Target, a bacterial restriction endonuclease: MKFVTSFKIGQVVSNNDIVSEFKVGNMGGMRRSLTTGTLVIIADHTKSLYDDKYYNQEIHYTGMGKYGDQVLKSQNRTLAESNTNGVEVHLFEVFEPKKYTYQGIVKLVDEPYQEVQKDENKIPRKVWIFPLKKIQYIEEK

Starting antibody Fv, numbered sequentially along each chain: VH: QVQLVQSGAEVKKPGASVKVSCKAFGYTFTLHYIHWVRQAPGQGLEWVGWIAFALGLARYAQKFQGRVTMTRDTSISTAYMELSRLRSDDTAVYYCARLQRLGHGSVIYYWGQGTMVTVSS VL: DIQMTQSPSSVSASVGDRVTIACQASQSVFIYLNWYQQRPGKAPQLLIYKASILASGVPSRFSGSGSGTDFTLTINSLQPEDFATYYCQQYLDMRYTFGGGTKLEIK

Predicted starting complex, target first:
């Protein structure tokens, strides 16, 4: 439980750099590594679905699930339990295709909630939303 | 709208246990934290813990760790708090509560009516 | 657990007064602090969440401010129905701690 990334806040990296550093898979918006004890989450602002992700200095992150109502299983559960499961959550933001900006550790700071969003086929479904805050001031000193 | 209804008052002797229930009525729920908060007569509020209703995961204040157990029964929309090895300073009103988000920036907090637990020798 | 210290423990004020209640955390809780009002014999009610956001239905004479360790609740133009006890409560990391409360008495 002492994983420390070499990435600095604001550093722009490639997808392969994330895979190598965090020992995670190379696809998906939420990537779990048991080796590093981390969950990597990707917020991609180049897509219209994410226009409402910033609210009151929190990022309200949409869970996994392409179709149908999302459920609190797999990485959605990992994120929902992140205040108690010892898993450290690391945020990357995408402002240009294929460029991942490291934003540091985030914490779940309010209860997850559901809202209706359309899936890739424009069919309404319930998604899970996770209120997260970047912890840029947590460093002591 | 959401309503939380708690079980009735209890009188217990020191060393016993008490189990308080909190039944939720209203909207179908997928993930809510049910909080338990107590208040001794004439005293302030004290957080006991929460249970994430859909997951069954609970977290307790350190003061109560080892004496409190929070559970739920999803089939009847009911949360439970059990406090063991009771002593006289556990005499309090025990509330259940939950926060409901109503969309962007809007919140409502629902409280049960409270359950008086009296511990006397 | 994070300790919350409220001051004053009680205050007397007249209708129309401005009242300020302070709350101090033993370590930074950022903005993750709520304020509650509790009238005698009733369950608490949420007034302010995230330090400064009014809960649904709360009159605008209530306001909250602060971040980190120092927080205030302000009641502008005190009304008779504001007689109550006020609690701050931090919830950083989804662990909750209440302050000791401030009893507001109307002269």
């Amino acid at each position: 439980m002492k994983f420390v990334t070499s990435f600095k806040i604001g550093q722009v990296v490639s997808n392969n750099d994330i895979v190598s550093e965090f020992k995670v898979g190379n696809m998906g918006g939420m990537r779990r590594s048991l080796t590093t004890g981390t969950l990597v989450i990707i917020a991609d602002h180049t897509k219209s679905l994410y226009d409402d992700k910033y609210y009151n200095q929190e990022i309200h992150y949409t869970g996994m699930g392409k179709y149908g109502d999302q459920v609190l299983k797999s990485q959605n559960r990992t994120l929902a339990e992140s205040n108690t499961n010892g898993v450290e959550v690391h945020l990357f933001e995408v402002f240009e295709p294929k460029k991942y900006t490291y934003q540091g550790i985030v914490k779940l700071v309010d209860e997850p909630y559901q809202e209706v969003q359309k899936d890739e086929n424009k069919i309404p479904r319930k998604v899970w939303i996770f209120p997260l805050k970047k912890i840029q001031y947590i460093e002591e000193k | 709208q959401v309503q939380l209804v708690q079980s009735g008052a209890e009188v217990k002797k020191p060393g016993a246990s008490v189990k308080v229930s909190c039944k939720a009525f209203g909207y179908t729920f997928t993930l809510h934290y049910i909080h338990w908060v107590r208040q001794a007569p004439g005293q302030g509020l004290e957080w006991v813990g929460w249970i994430a209703f859909a997951l069954g995961l609970a977290r307790y204040a350190q003061k109560f760790q080892g004496r409190v157990t929070m559970t739920r029964d999803t089939s009847i929309s009911t949360a439970y708090m059990e406090l063991s090895r009771l002593r006289s300073d556990d005499t309090a009103v025990y509330y259940c509560a939950r926060l409901q988000r109503l969309g962007h920036g809007s919140v409502i907090y629902y409280w049960g009516q409270g359950t008086m637990v009296t511990v006397s020798s | 657990d994070i300790q919350m210290t409220q001051s004053p423990s009680s205050v007397s004020a007249s209708v129309g007064d401005r009242v300020t209640i302070a709350c101090q955390a033993s370590q930074s809780v950022f903005i993750y602090l709520n304020w509650y009002q509790q009238r005698p014999g009733k369950a608490p009610q949420l007034l302010i969440y995230k330090a400064s956001i009014l809960a649904s239905g709360v009159p605008s004479r209530f306001s909250g401010s602060g971040s980190g360790t120092d927080f205030t609740l302000t009641i502008n133009s005190l009304q008779p129905e504001d007689f109550a006890t006020y609690y701050c409560q931090q919830y950083l990391d989804m662990r909750y701690t209440f302050g000791g409360g401030t009893k507001l008495e109307i002269k």

All structures and binding outcomes here are computed, not measured.

## Mutant 1

What does heavy-chain p.Thr30Leu / light-chain p.Tyr32Asn do to the starting design?

Prediction: The predicted effect is strongly negative. In CDR-L1, Tyr32 hydrogen-bonds to target Glu58 and rests against Val109 and Lys133, while heavy-chain Thr30 only grazes target Trp128. The mutant cannot be placed reliably. Losing the tyrosine is a plausible cause, but neither mutation is tested alone.

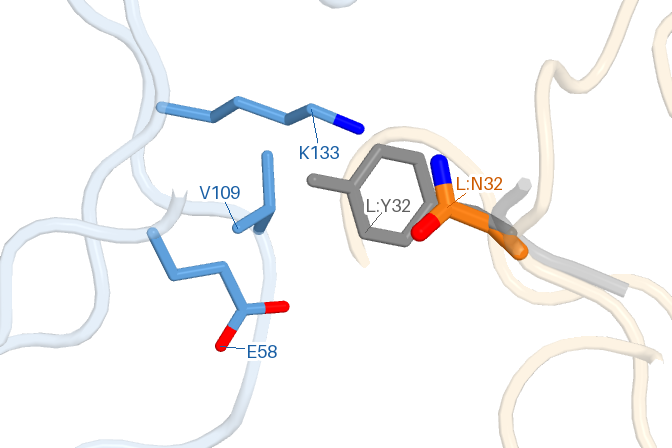
Light-chain p.Tyr32Asn, with the old side chain gray, the new one orange, and target Glu58, Val109 and Lys133 blue. Here and below, any dashes link polar atoms that lie close in one sampled model; the description keeps to bonds found in a majority of the models.

## Mutant 2

How does heavy-chain p.Arg101Gln, in CDR-H3, fare?

Prediction: The predicted effect is neutral, so the starting design stays. Glutamine gives up the salt bridge to target Asp110 but still lies against Tyr113. A new hydrogen bond from light-chain Tyr49 to target Asp110 may compensate.

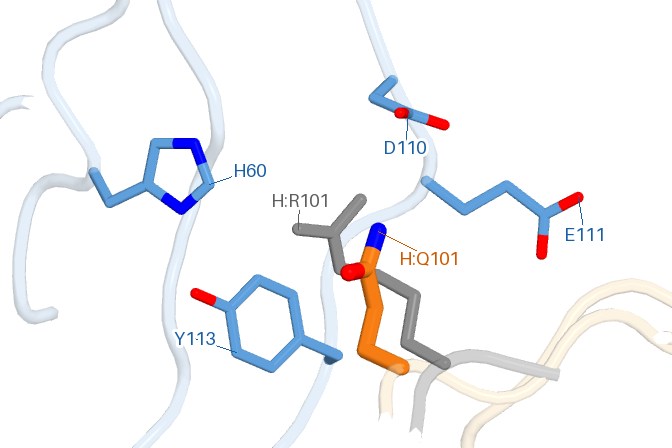
Heavy-chain p.Arg101Gln with target Asp110 and Tyr113.

## Mutant 3

What follows from light-chain p.Tyr91Trp / p.Asp93Thr, in CDR-L3?

Prediction: A large negative effect is predicted, with no dependable binding geometry. Threonine cannot keep Asp93's salt bridge to target Lys107, and tryptophan may be too bulky where Tyr91 brushes target Val109. Either could be responsible.

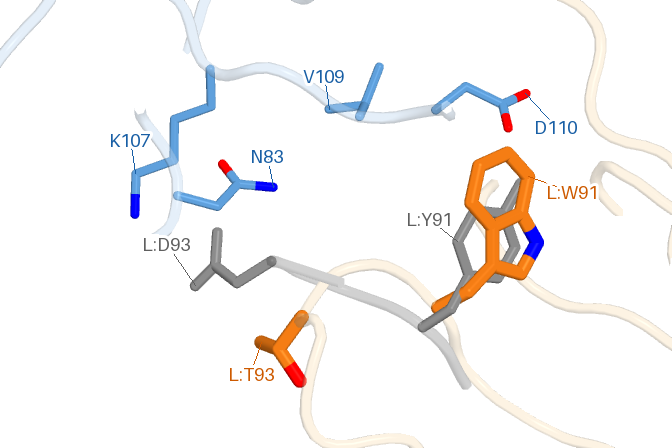
Light-chain p.Tyr91Trp / p.Asp93Thr, overlaid on the earlier pose, with target Lys107 and Val109.

## Mutant 4

How does heavy-chain p.Gly105Thr / light-chain p.Phe30Asp compare?

Prediction: The predicted effect is strongly positive, and both mutations are carried forward. In CDR-L1, a nonpolar contact with target Ile138 gives way to a salt bridge with Lys133. In CDR-H3, threonine just reaches target Asp110, where glycine has no lasting contact. Hydrogen bonds also appear from heavy-chain His32 to target Glu111 and from light-chain Tyr32 to target Lys133. This pair alone cannot show which mutation matters more.

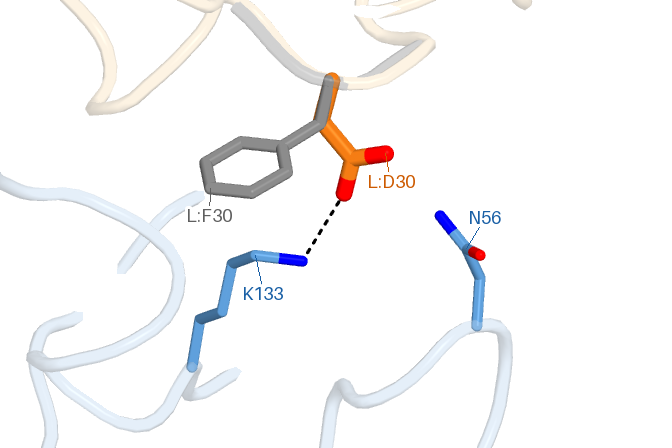
Light-chain p.Phe30Asp with target Asn56 and Lys133, the old binder overlaid on the new pose.

## Mutant 5

What happens with heavy-chain p.Leu99Lys / light-chain p.Tyr32Phe?

Prediction: Relative to the best design so far, the predicted effect is negative. The CDR-H3 lysine stays against target Glu111 and adds a salt bridge to Asp110. Phenylalanine keeps the ring contacts with target Glu58 and Lys133 but loses both hydrogen bonds. The missing hydroxyl may outweigh the new bridge, or lysine itself may fit poorly.

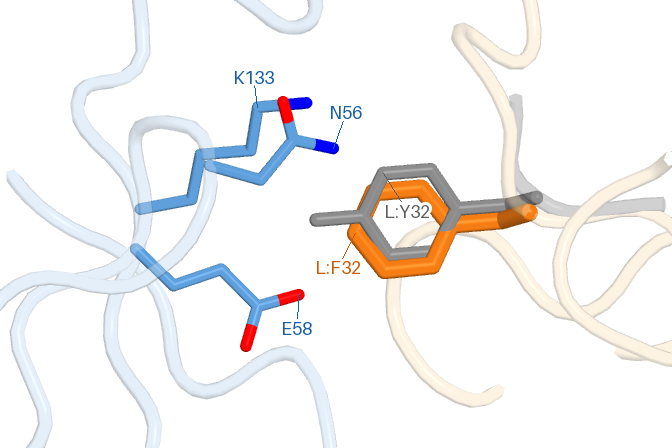
Light-chain p.Tyr32Phe with target Glu58 and Lys133.

## Mutant 6

What is expected of light-chain p.Ser28Trp / p.Met94Tyr?

Prediction: The predicted effect is sharply negative, and no convincing complex emerges. Light-chain Ser28 has no stable target contact, whereas Met94 in CDR-L3 lies along target Leu108 through Glu111. A rigid ring may not fit where flexible methionine does, though the tryptophan could also contribute.

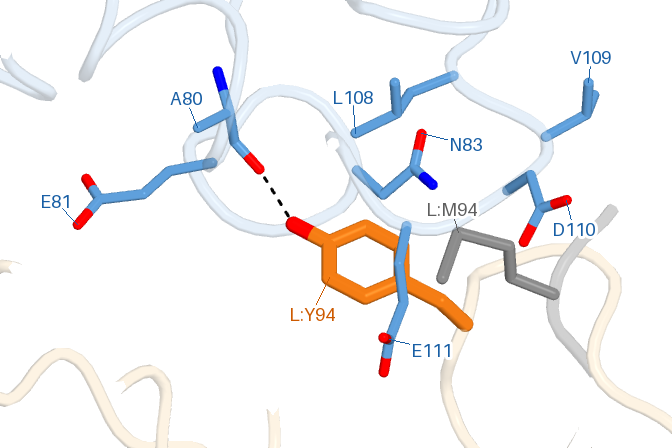
Light-chain p.Met94Tyr with target Leu108 through Glu111.

## Mutant 7

How does the design respond to heavy-chain p.His104Tyr, in CDR-H3?

Prediction: Essentially no change is predicted, and histidine is retained. Both rings sit against target Tyr55, suggesting that either aromatic side chain serves.

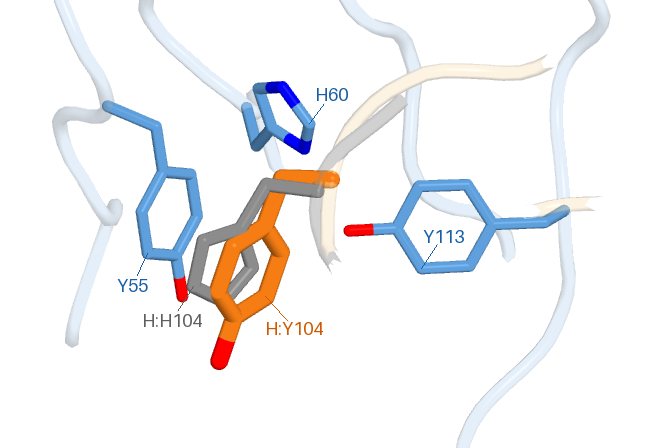
Heavy-chain p.His104Tyr with target Tyr55, His60 and Tyr113.

## Mutant 8

What does heavy-chain p.Leu31Asp do in CDR-H1?

Prediction: Its predicted effect is negative. Aspartate trades leucine's packing against target Gln114 and Trp128 for a salt bridge to Lys126, and the hydrogen bonds gained in mutant 4 disappear. Covering the tryptophan with a nonpolar side chain seems worth more than this charge pair.

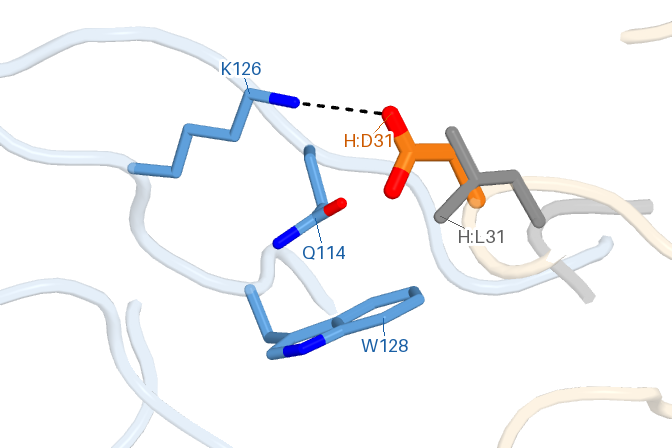
Heavy-chain p.Leu31Asp with target Gln114, Lys126 and Trp128.

## Mutant 9

Where does heavy-chain p.Arg101Asn rank?

Prediction: The predicted effect is strongly negative. The salt bridge to target Asp110 goes, asparagine hardly reaches Tyr113, and hydrogen bonds around target Glu111 rearrange. Since the longer glutamine is tolerated, albeit in the starting design, reach may matter more here than charge.

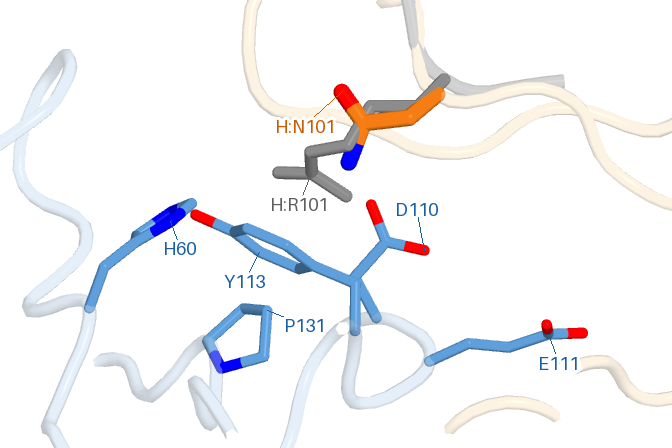
Heavy-chain p.Arg101Asn with target Asp110, Glu111 and Tyr113.

## Mutant 10

What comes of light-chain p.Asp30Gly?

Prediction: A negative effect is predicted. Target Lys133 loses both its salt bridge to this position and its hydrogen bond with light-chain Tyr32. This supports a role for the aspartate in mutant 4's gain, although glycine may also loosen the loop.

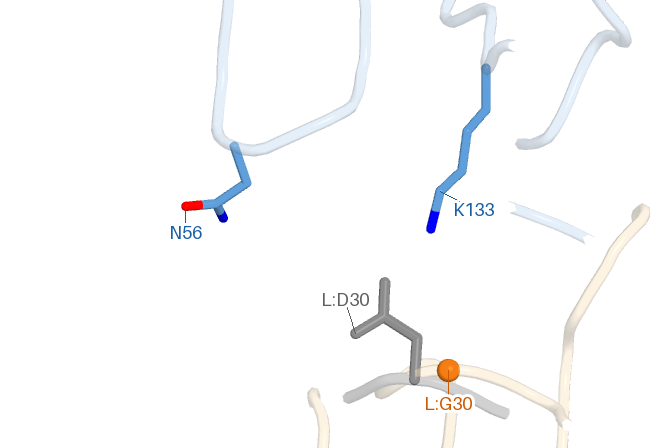
Light-chain p.Asp30Gly with target Asn56 and Lys133.

## Mutant 11

How does heavy-chain p.Tyr33Pro / p.Arg59Val, spanning CDR-H1 and CDR-H2, perform?

Prediction: The predicted effect is negative. Proline, which has no backbone NH, loses tyrosine's backbone hydrogen bond to target Glu111 and its contact with Pro112. Valine meets target Thr84, whereas arginine skims Asn83. The binder also shifts, so the cause is hard to assign.

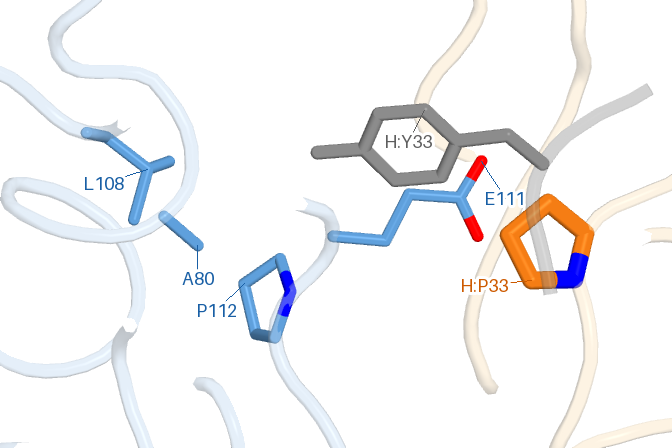
Heavy-chain p.Tyr33Pro with target Glu111 and Pro112.

## Mutant 12

What is the effect of heavy-chain p.Leu99Phe?

Prediction: It is predicted to be negative. Both side chains touch target Glu111, but the hydrogen bonds gained in mutant 4 vanish, as does heavy-chain Leu55's contact with target Ala80. The larger ring may nudge the interface out of alignment.

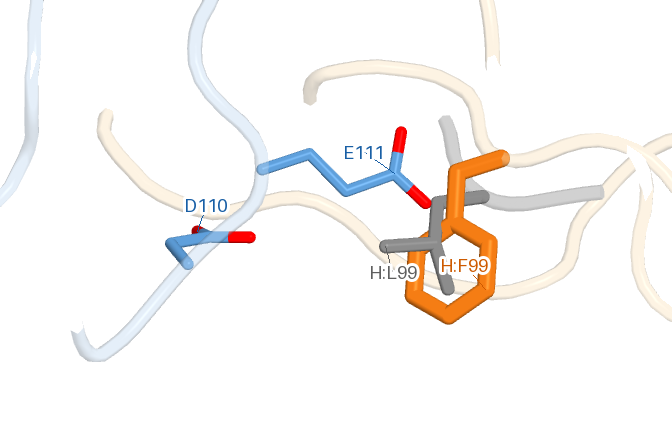
Heavy-chain p.Leu99Phe with target Asp110 and Glu111.

## Mutant 13

How does light-chain p.Ile31Asp, in CDR-L1, fare?

Prediction: The predicted effect is positive, making this the best design so far. Isoleucine only grazes target Asn56, and aspartate has no consistent partner. Elsewhere, light-chain Leu92 gains contact with target Lys133, light-chain Met94 leaves target Glu111, and heavy-chain Arg59 nears the like-charged target Lys107. These contacts do not clearly explain the gain.

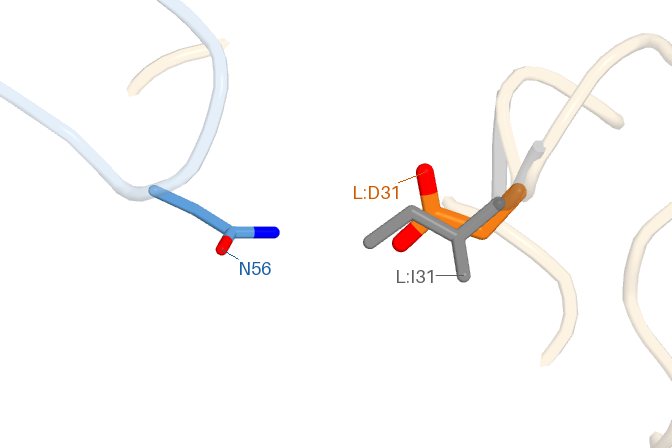
Light-chain p.Ile31Asp with target Asn56.

## Mutant 14

What results from heavy-chain p.His104Asp / light-chain p.Gln27Tyr?

Prediction: The pair has a large negative predicted effect. Aspartate exchanges ring packing against target Tyr55 for a salt bridge to Lys53, but comes near Glu115, which may repel it. The CDR-L1 tyrosine meets target Lys141, replacing a faint contact with Ile138. The binder shifts, and heavy-chain His32 and Tyr33 lose their hydrogen bonds to target Glu111. Neither mutation can be singled out.

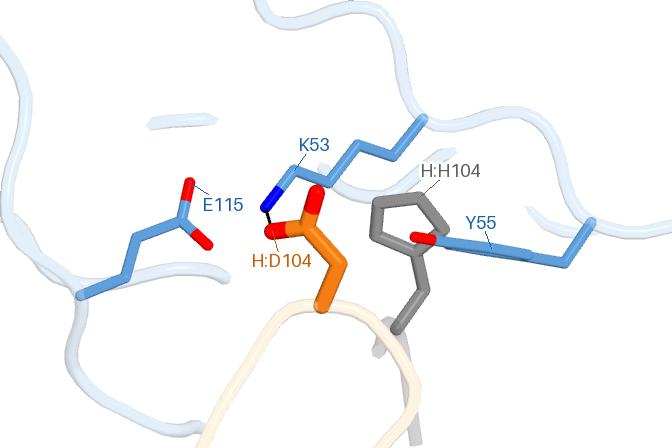
Heavy-chain p.His104Asp with target Lys53, Tyr55 and Glu115, the old binder overlaid on the new pose.

## Mutant 15

What does heavy-chain p.Leu57Asn do in CDR-H2?

Prediction: A positive effect is predicted, and the mutation is kept. Asparagine preserves leucine's contacts with target Glu81 and Thr84 and adds a hydrogen bond to the threonine. An amide of similar size probably suits this polar patch better.

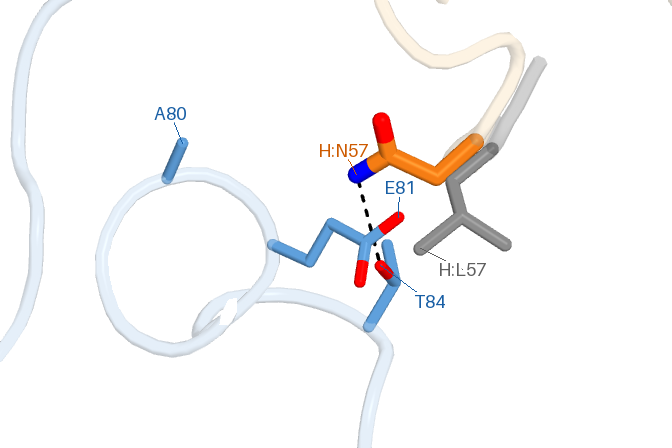
Heavy-chain p.Leu57Asn with target Ala80, Glu81 and Thr84.

## What the predictions favor

Mutant 15 is the best overall and is predicted to bind far better than the start. It carries heavy-chain p.Leu57Asn / p.Gly105Thr and light-chain p.Phe30Asp / p.Ile31Asp.

Final sequence: VH: QVQLVQSGAEVKKPGASVKVSCKAFGYTFTLHYIHWVRQAPGQGLEWVGWIAFALGNARYAQKFQGRVTMTRDTSISTAYMELSRLRSDDTAVYYCARLQRLGHTSVIYYWGQGTMVTVSS VL: DIQMTQSPSSVSASVGDRVTIACQASQSVDDYLNWYQQRPGKAPQLLIYKASILASGVPSRFSGSGSGTDFTLTINSLQPEDFATYYCQQYLDMRYTFGGGTKLEIK

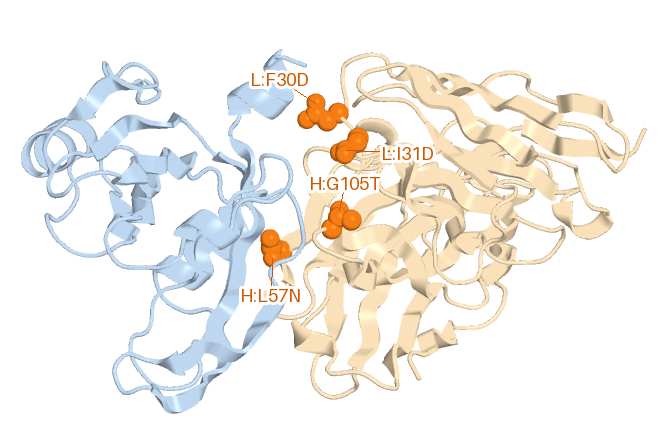
The final complex, with the target pale blue, the binder pale orange and side chains that differ from the start as orange spheres.

On the light chain, the predictions favor an acid at position 30 for target Lys133, beside a tyrosine at 32 that hydrogen-bonds to target Glu58 and Lys133. They also favor light-chain Asp31, which hydrogen-bonds to target Asn56 in the final model. Light-chain Asp93, paired with target Lys107, and the flexible light-chain Met94 look worth keeping, though they and Tyr32 are changed only in double mutants.

On the heavy chain, they favor leucine at 31 against target Trp128, leucine at 99 beside target Glu111, a side chain at 101 long enough to reach target Tyr113, a ring at 104 for target Tyr55, and an amide at 57 for target Thr84. Heavy-chain His32 and Tyr33 hold target Glu111 through hydrogen bonds that several poorer mutants disrupt.

The predictions disfavor extra bulk at heavy-chain 99, a short side chain at heavy-chain 101, and salt bridges gained at the expense of packing against the target's aromatic residues.